# Shaping an antibody interface against CusF

A surface of exposed strands and loops poses a mixed chemical problem. Its nonpolar groups favor burial, while its hydroxyls, amides and backbone edges need hydrogen-bond partners to compensate for displaced water. Here that surface belongs to CusF, a gammaproteobacterial copper and silver efflux protein, and the binder is an antibody Fv. All structures and binding effects are computed, not measured, and may be mistaken.

Target: MKNTFVRFAAVAALSLAAITAQATVNTYQAHGSVVAVNAADQTITVKQDAVSELGWPARTFTYKANGSNVLNGIEAGQTVDVKFTSSNTFNANAHFVTPVSQ

Starting Fv: VH: EVQLLESGGGLVQPGGSLRLSCAVSGITFSKYYMNWVRQAPGKGLEWIGIIDTGGSAVYATWAKGRFTISRDNSKNTVYLQMNSLRAEDTAVYYCARPYHGGVSAHAMDLWGQGTLVTVSS VL: DIQMTQSPSSVSASVGDRVTITCQSSPSIYDSELSWYQQKPGKAPKLLIYEASTLQSGVPSRFSGSGSGTDFTLTISSLQPEDFATYYCGGWDVSSNTATFGGGTKVEIK

Predicted complex (target, then binder):
């Protein structure tokens, strides 16, 4: 599994330098606190730390959930890790949202 | 000395096209997103769109389809292509840098001087 | 696209007066996404305040910003001759990835 289909840490430095050169969809992780969950729109807004692999600064950002169960049990105020895919800075799909210990 | 310098403005007939340029110096251009904003004479500011470092752009709803933002990182330049121009597109056009290389145009802390586009027959 | 309604459209004031300008968003926006700009005739806008209340470097402390959600305020605590200008709020809507400016407030010296 030295492969490019799904890589977190193994592609971190590569993602910063070669994000536009990737031939496959990479998944990334963000860490932050949940500001809002919108069940009707299937979105989650997170005040998150930087995502250095993508050159993203710390920011408040809204993910589209990639499935109806991704946001189950997630509430505003929780600290979470978000596993996501994105092809640009403006849109991202959350595949997993995992509460983390306080 | 960071500078943003718009150019390419001028007189154009209705239905015509024009490409504006914004030359950027004094910063690492490839790490910054860029906005385009316009201001009709005597009127307020109107956001057009923003482009990320990789060339993906988002636009105000009114600008989609007629206006396209692009960039050439090797030339430190961002472009605004305007098509099907109308009299109401007469304005000063600014490029503007988002704060500290941020996403989503949180704040535009550096602006160019603007370039005037006049659409008149 | 969100709507930003700025009021008043103009205000006449004397040097030393407290001036308050408001900006209403529809729908609400996050505080991190609200900024205020000053523009003098023939010049490009200048950033005054970002993230609703954070003063940009080099901006005098008589300027302050407040508010959240749908209602935001710019205050000039003691108006100076160099402060007559037009002021704009600007907001970014995280959900639609669009920005909008308010219509502007012209501050004139009596």
């Amino acid at each position: 599994m030295k492969n490019t289909f799904v890589r977190f840490a193994a592609v971190a430095a590569l993602s910063l330098a070669a994000i536009t050169a990737q031939a496959t969809v990479n998944t990334y992780q963000a860490h932050g606190s949940v500001v809002a969950v919108n069940a009707a729109d299937q979105t989650i807004t997170v005040k998150q730390d930087a995502v250095s692999e993508l050159g993203w600064p710390a920011r408040t950002f809204t993910y589209k959930a990639n499935g109806s169960n991704v946001l189950n049990g997630i509430e505003a105020g929780q600290t979470v890790d978000v596993k996501f895919t994105s092809s640009n800075t403006f849109n991202a799909n959350a595949h997993f949202v995992t509460p983390v210990s306080q | 000395e960071v500078q943003l310098l718009e150019s390419g403005g001028g007189l154009v007939q209705p239905g015509g096209s024009l490409r504006l340029s914004c030359a950027v110096s004094g910063i690492t251009f490839s790490k910054y997103y860029m906005n385009w904003v316009r201001q009709a004479p005597g009127k307020g500011l109107e956001w057009i769109g923003i482009i990320d470092t990789g060339g993906s752009a988002v636009y105000a709803t009114w600008a989609k389809g007629r206006f396209t933002i692009s960039r050439d990182n090797s030339k430190n330049t961002v472009y605004l292509q305007m098509n099907s121009l109308r009299a109401e597109d007469t304005a000063v056009y600014y490029c503007a840098r988002p704060y500290h290389g941020g996403v989503s145009a949180h704040a535009m802390d550096l602006w160019g001087q603007g370039t005037l586009v006049t659409v008149s027959s | 696209d969100i709507q930003m309604t700025q009021s008043p459209s103009s205000v006449s004031a004397s040097v030393g007066d407290r001036v308050t300008i408001t900006c209403q968003s529809s729908p609400s926006i996050y505080d991190s996404e609200l900024s205020w700009y000053q523009q003098k005739p023939g010049k490009a806008p200048k950033l005054l305040i970002y993230e609703a209340s954070t003063l940009q470097s080099g901006v005098p402390s008589r300027f302050s910003g407040s508010g959240s959600g749908t209602d935001f305020t710019l205050t000039i605590s003691s108006l100076q001759p160099e402060d007559f200008a037009t002021y704009y709020c600007g907001g970014w809507d995280v959900s639609s990835n669009t920005a909008t400016f308010g219509g502007g407030t012209k501050v004139e010296i009596k």

Numbering is sequential within each chain. Binder residues are marked heavy or light; all others belong to the target. Initially, heavy Y33, I50, D52, S56 and V58 and light W92 and N97 meet the target's N88–F90 loop, while light Y30 lies against V35, T45 and T60 on its strands. Each trial is compared with the parent, the best design so far.

## Trial 1: heavy S to Y at position 56, light S to E at position 32

This pair is expected to enhance affinity and becomes the parent. In CDR-H2, serine contacts only N88, whereas tyrosine also covers F90 and hydrogen-bonds to N91. In CDR-L1, glutamate turns a glancing contact with T60 into a hydrogen bond. Greater reach plausibly helps at both positions.

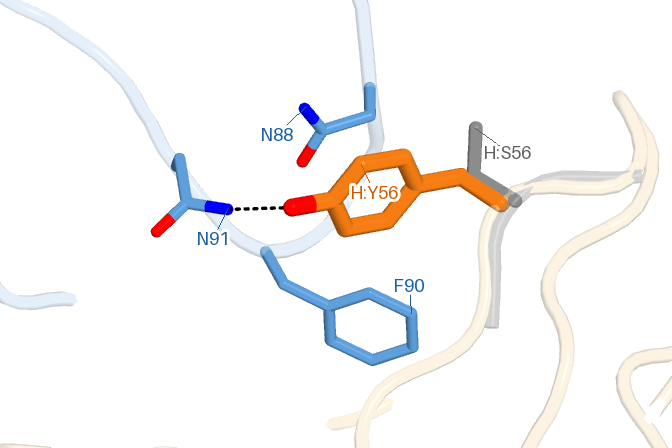
Heavy S to Y at position 56 beside N88, F90 and N91, with the old side chain gray, the new one orange and target residues blue. The close-ups each come from a single predicted structure, whose polar contacts are dashed; the description keeps to bonds found in a majority of the models.

## Trial 2: heavy Y to S at position 56, light I to V at position 29

The variant is a poorer predicted binder. Serine gives up F90 and N91, the likelier cause, since neither residue at light 29 steadily touches the target.

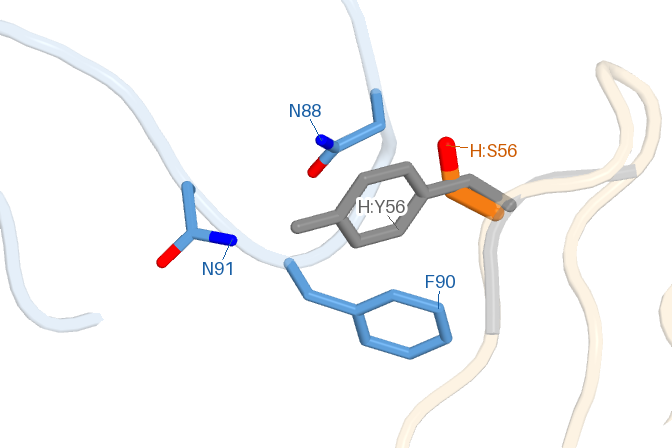
Heavy Y to S at position 56, with target N88, F90 and N91.

## Trial 3: light N to W at position 97

The replacement is predicted to diminish binding sharply. This CDR-L3 asparagine rests against F90 and hydrogen-bonds to its backbone. With tryptophan, no reliable binding arrangement emerges, suggesting that the site needs a compact polar group.

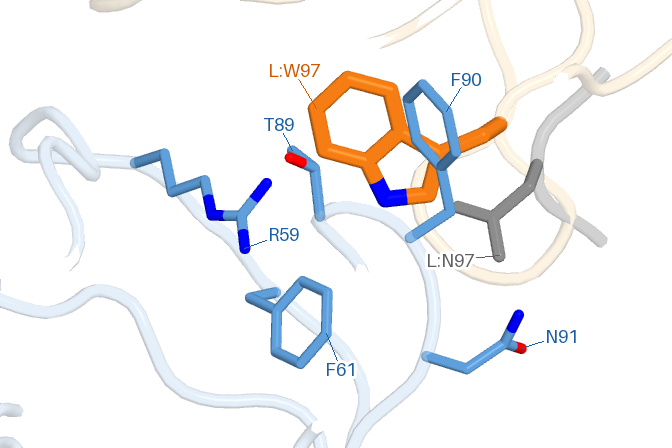
Light N to W at position 97, with target R59, F61 and T89–N91.

## Trial 4: heavy S to H at position 104, light W to Y at position 92

These replacements are expected to reduce affinity. In CDR-H3, serine only grazes A58 and R59, while histidine hydrogen-bonds to R59 and contacts T89 and F90. However, the smaller ring at light 92 nearly loses F90, and heavy V103 leaves T89. The lost packing may outweigh the gains.

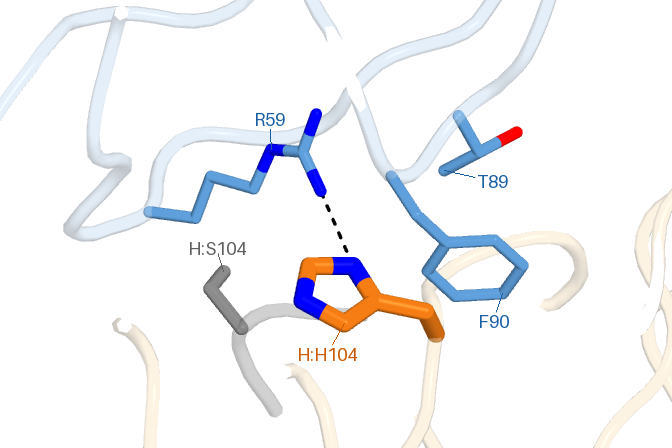
Heavy S to H at position 104 near R59, T89 and F90, with the old binder superimposed on the new pose.

## Trial 5: light V to I at position 94, light S to R at position 95

Both together are predicted to be tolerated, with essentially no change, and the parent stays. Isoleucine sits against T60 as valine does. Serine only brushes T62 and arginine finds no lasting partner, so the added length appears unused.

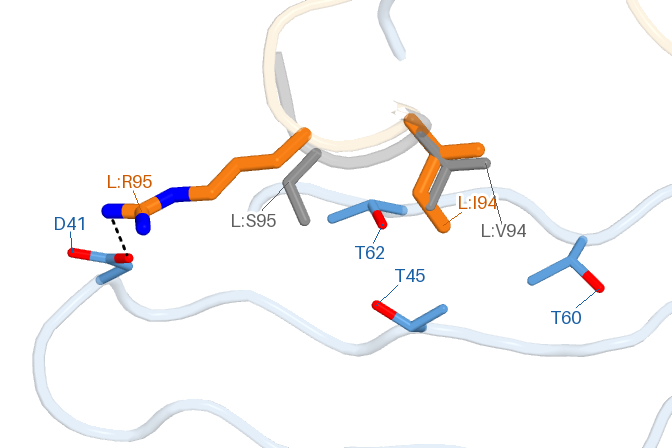
Light V to I at position 94 and S to R at position 95, with target D41, T45, T60 and T62.

## Trial 6: heavy D to L at position 52

Leucine is predicted to be severely damaging. The CDR-H2 aspartate hydrogen-bonds to the side chain and backbone of T89 and nestles against T89 and F90. Leucine is similarly branched but cannot supply those bonds, which probably explains why the complex can no longer be modelled with confidence.

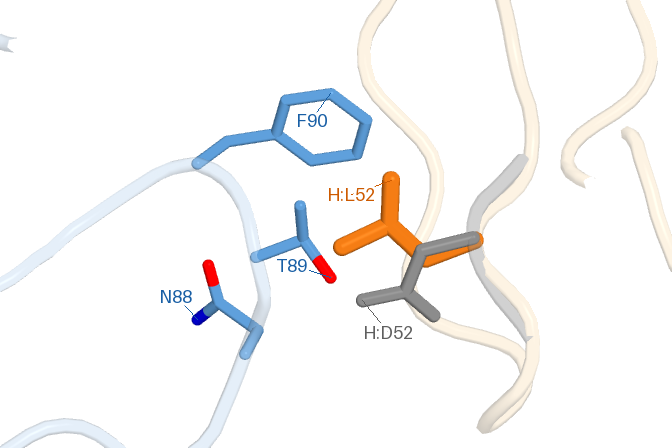
Heavy D to L at position 52 near N88, T89 and F90, with the variant superimposed on the earlier pose.

## Trial 7: heavy V to F at position 103, light V to D at position 94

The combination is predicted to diminish binding. Heavy V103 bridges R59, T89 and F90; phenylalanine instead meets K47, A58 and R59, abandoning the loop. Light D94 trades T60 for F61 and T62, hydrogen-bonding to the latter. Either shift could be responsible.

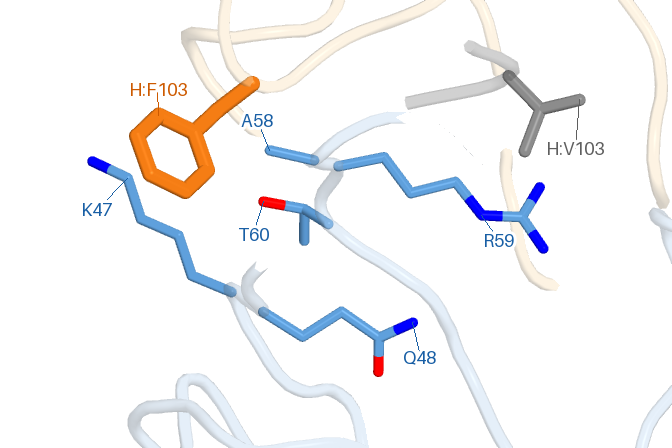
Heavy V to F at position 103 near K47, Q48 and A58–T60, with the old binder superimposed on the new pose.

## Trial 8: heavy S to N at position 104, light Y to D at position 30

A poorer predicted binder results. The light tyrosine spans V35, T45 and T60, but aspartate scarcely reaches T60, probably leaving that patch uncovered. Heavy N104 makes no steady contact, and heavy V103 loses T89.

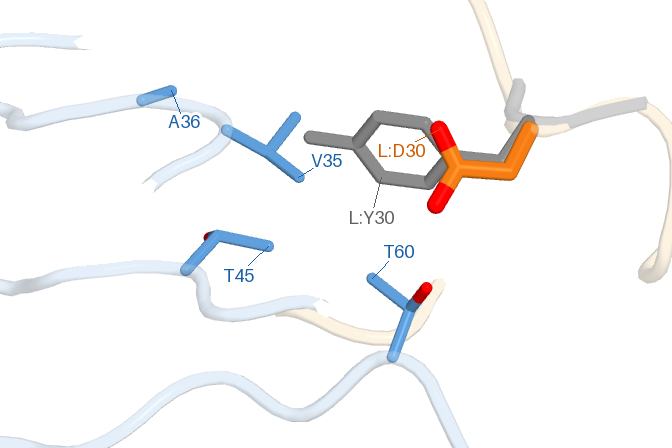
Light Y to D at position 30, with target V35, A36, T45 and T60.

## Trial 9: heavy I to L at position 50, light V to I at position 94

This pairing is expected to reduce affinity. Leucine retains F90 and light I94 extends from T60 to F61 and T62, although heavy V103 slips off T89. Since light I94 is tolerated in trial 5, suspicion falls on the altered branching at heavy 50, but the contacts offer no clear explanation.

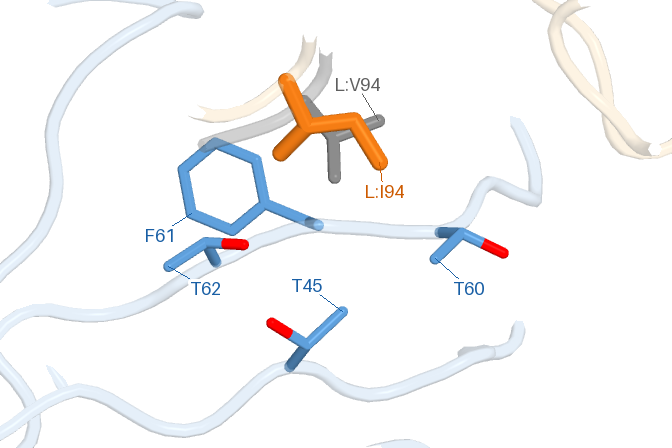
Light V to I at position 94, with target T45 and T60–T62.

## Trial 10: light E to Y at position 33

Tyrosine is predicted to boost binding greatly, and this design becomes the parent. The CDR-L1 glutamate has no steady partner, whereas tyrosine hydrogen-bonds to the T60 backbone. Light E32 now packs against T60 and light N97 bonds to N91, while light V94 loosens from T60. Anchoring the strand seems to settle the wider interface.

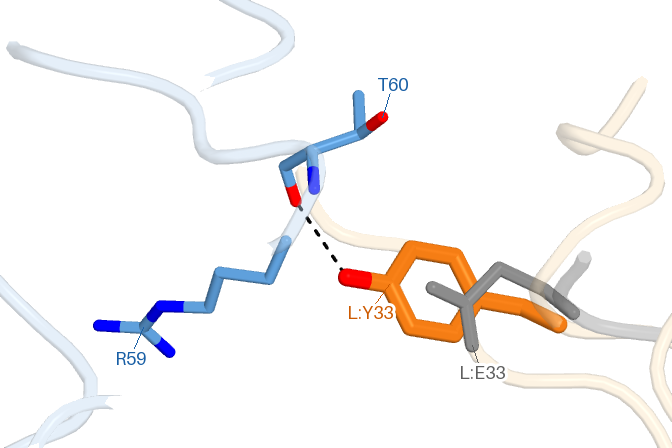
Light E to Y at position 33, with target R59 and T60.

## Trial 11: light V to D at position 94

Alone, this replacement is predicted to be damaging. Valine only skims T60 and T62, and aspartate gains a hydrogen bond to T62. That bond may not repay the cost of stripping water from a carboxylate.

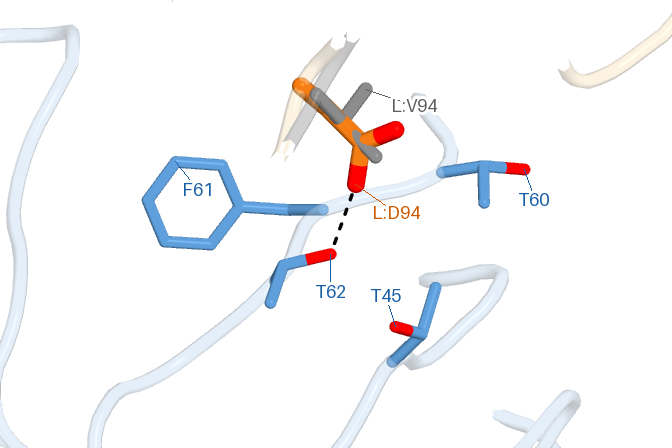
Light V to D at position 94, with target T45 and T60–T62.

## Trial 12: heavy Y to L at position 33, heavy G to E at position 102

The result is a better predicted binder and the new parent. In CDR-H1, tyrosine contacts T89, whereas leucine lies against F90, a natural partner for a nonpolar side chain. Neither residue at heavy 102 holds a target contact, though an indirect contribution remains possible.

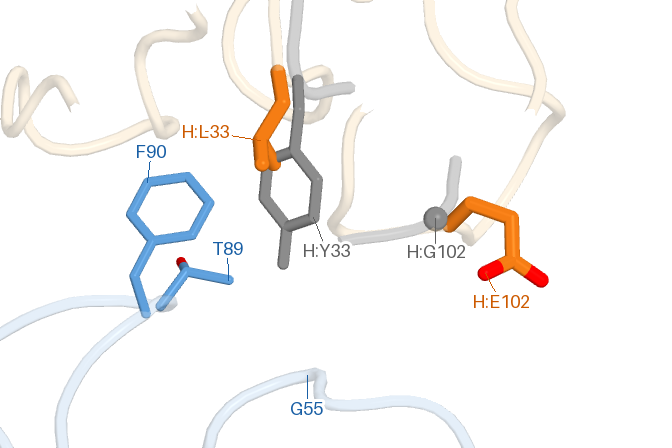
Heavy Y to L at position 33 and G to E at position 102, with target G55, T89 and F90.

## Trial 13: heavy G to S at position 101, light E to G at position 32

These changes are expected to reduce affinity substantially. In the parent, light E32 packs against R59 and T60 and hydrogen-bonds to the side chain and backbone of T60. Glycine forfeits all of this, probably the main cost, while heavy 101 loses only a faint touch on P57. New packing by heavy S104 and light Y33 does not compensate.

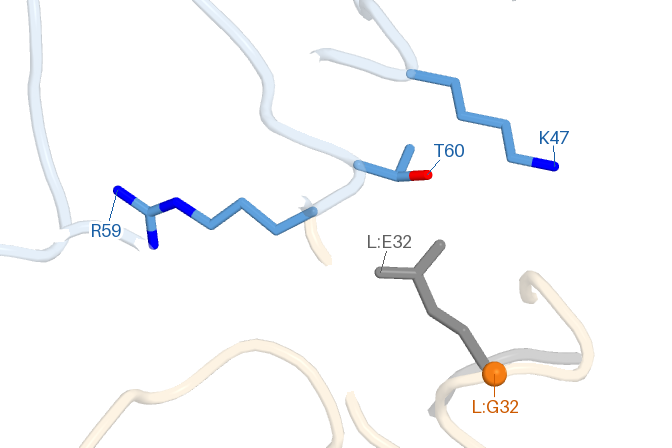
Light E to G at position 32, with target K47, R59 and T60.

## Trial 14: light Y to D at position 30, light N to F at position 97

The variant is a far poorer predicted binder. Aspartate again uncovers V35 and T45. Phenylalanine contacts F61 and F90 but cannot reproduce asparagine's hydrogen bonds to F90 and N91. Packing by light E32 and W92 also disappears, suggesting disruption across the site.

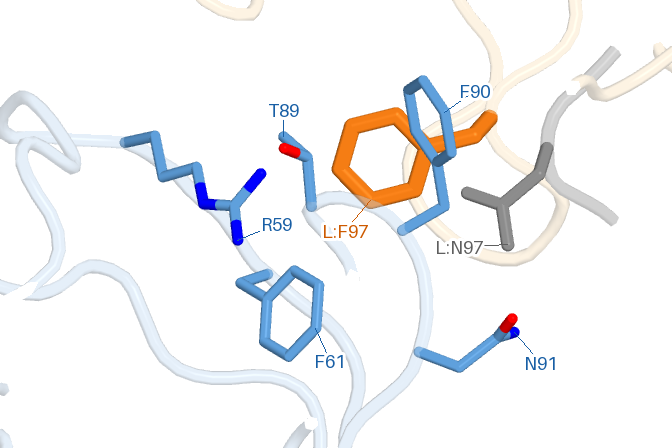
Light N to F at position 97, with target R59, F61 and T89–N91.

## Trial 15: light Y to R at position 30

Arginine is predicted to be highly damaging. It keeps V35 and T60 and hydrogen-bonds to T60, but loses T45 and brings positive charge close to K47. Light E32 also loses its packing and backbone bond. Repulsion may contribute, but the results with aspartate suggest that the ring itself matters too.

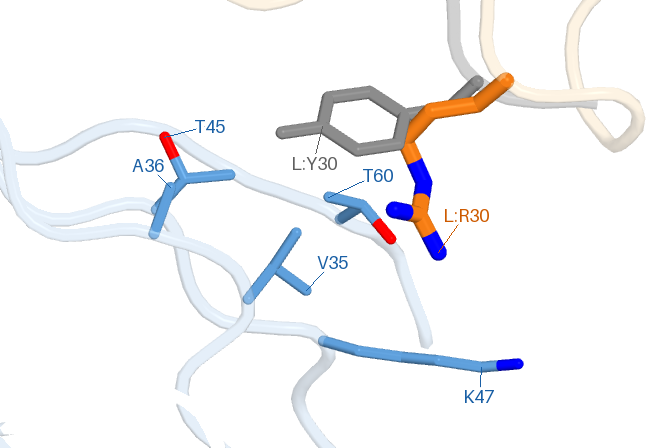
Light Y to R at position 30, with target V35, A36, T45, K47 and T60.

## Trial 16: heavy Y to S at position 56, light E to A at position 32

Together these are predicted to diminish binding markedly. Serine relinquishes F90 and N91, alanine reaches neither R59 nor T60, and light N97 loses its bond to N91. The hold on both loop and strand apparently weakens.

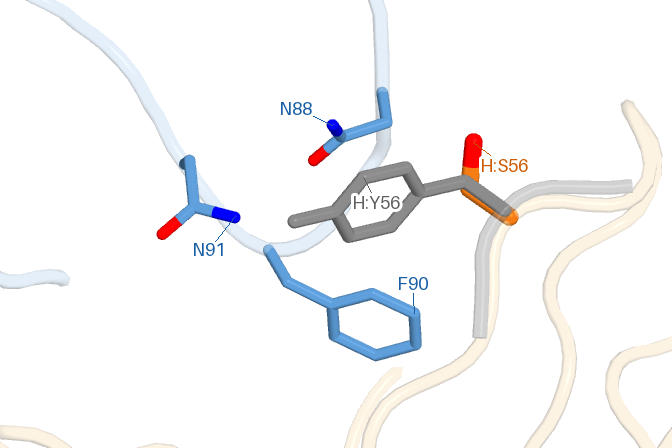
Heavy Y to S at position 56, with target N88, F90 and N91.

## Trial 17: heavy I to P at position 50, light E to D at position 32

This design is expected to have reduced affinity, despite some new contacts elsewhere. Aspartate preserves the hydrogen bonds to T60 but, being shorter, loses the packing against R59 and T60. Proline still touches F90, though it may strain the heavy-chain backbone. Their effects cannot be separated.

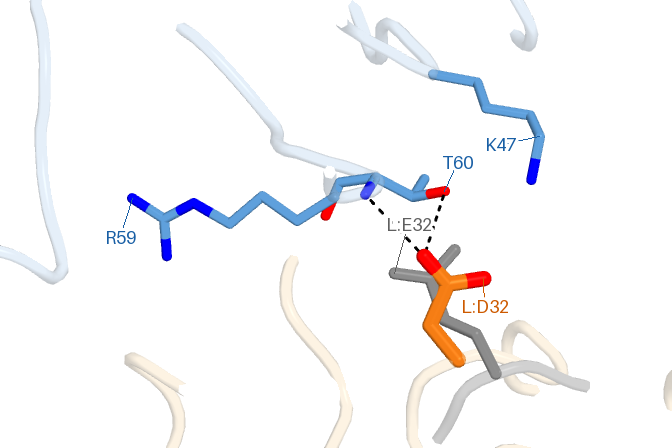
Light E to D at position 32, with target K47, R59 and T60.

## The resulting design

The best design comes from trial 12 and is a far better predicted binder than the start, with a confidently modelled interface. It carries heavy L33, Y56 and E102 and light E32 and Y33.

Final Fv: VH: EVQLLESGGGLVQPGGSLRLSCAVSGITFSKYLMNWVRQAPGKGLEWIGIIDTGGYAVYATWAKGRFTISRDNSKNTVYLQMNSLRAEDTAVYYCARPYHGEVSAHAMDLWGQGTLVTVSS VL: DIQMTQSPSSVSASVGDRVTITCQSSPSIYDEYLSWYQQKPGKAPKLLIYEASTLQSGVPSRFSGSGSGTDFTLTISSLQPEDFATYYCGGWDVSSNTATFGGGTKVEIK

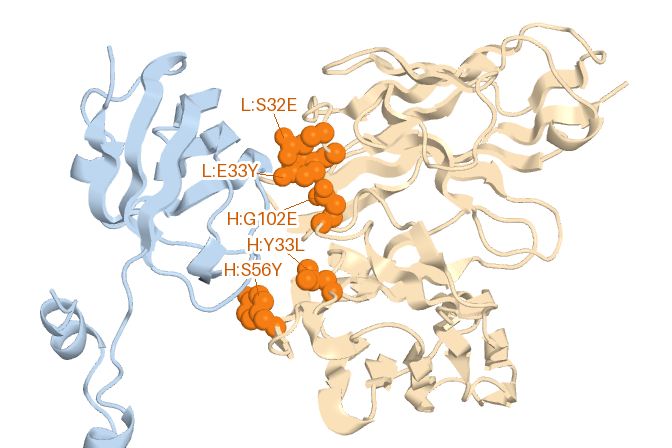
The final complex, with the target pale blue, the binder pale orange and side chains differing from the start as orange spheres.

## What CusF asks of a binder

At the target loop, the predictions favor surrounding F90 with nonpolar and aromatic side chains: heavy L33, I50, Y56 and V58 and light W92. Compact polar residues complete the fit, with heavy D52 bonding to T89 and light N97 to F90 and N91. A small nonpolar residue at heavy 103 links T89 to R59.

Along the strands, they favor an aromatic ring at light 30 over V35, T45 and T60, a glutamate at light 32 long enough to pack and hydrogen-bond, and a tyrosine at light 33 reaching the T60 backbone.

They disfavor hydrophobic replacements at heavy 52 or light 97, charge at light 30, aspartate at light 94, and shorter side chains at heavy 56 or light 32, although that shortening is tested only alongside other changes. An added hydrogen bond is no guarantee of better predicted binding, particularly when it costs packing nearby.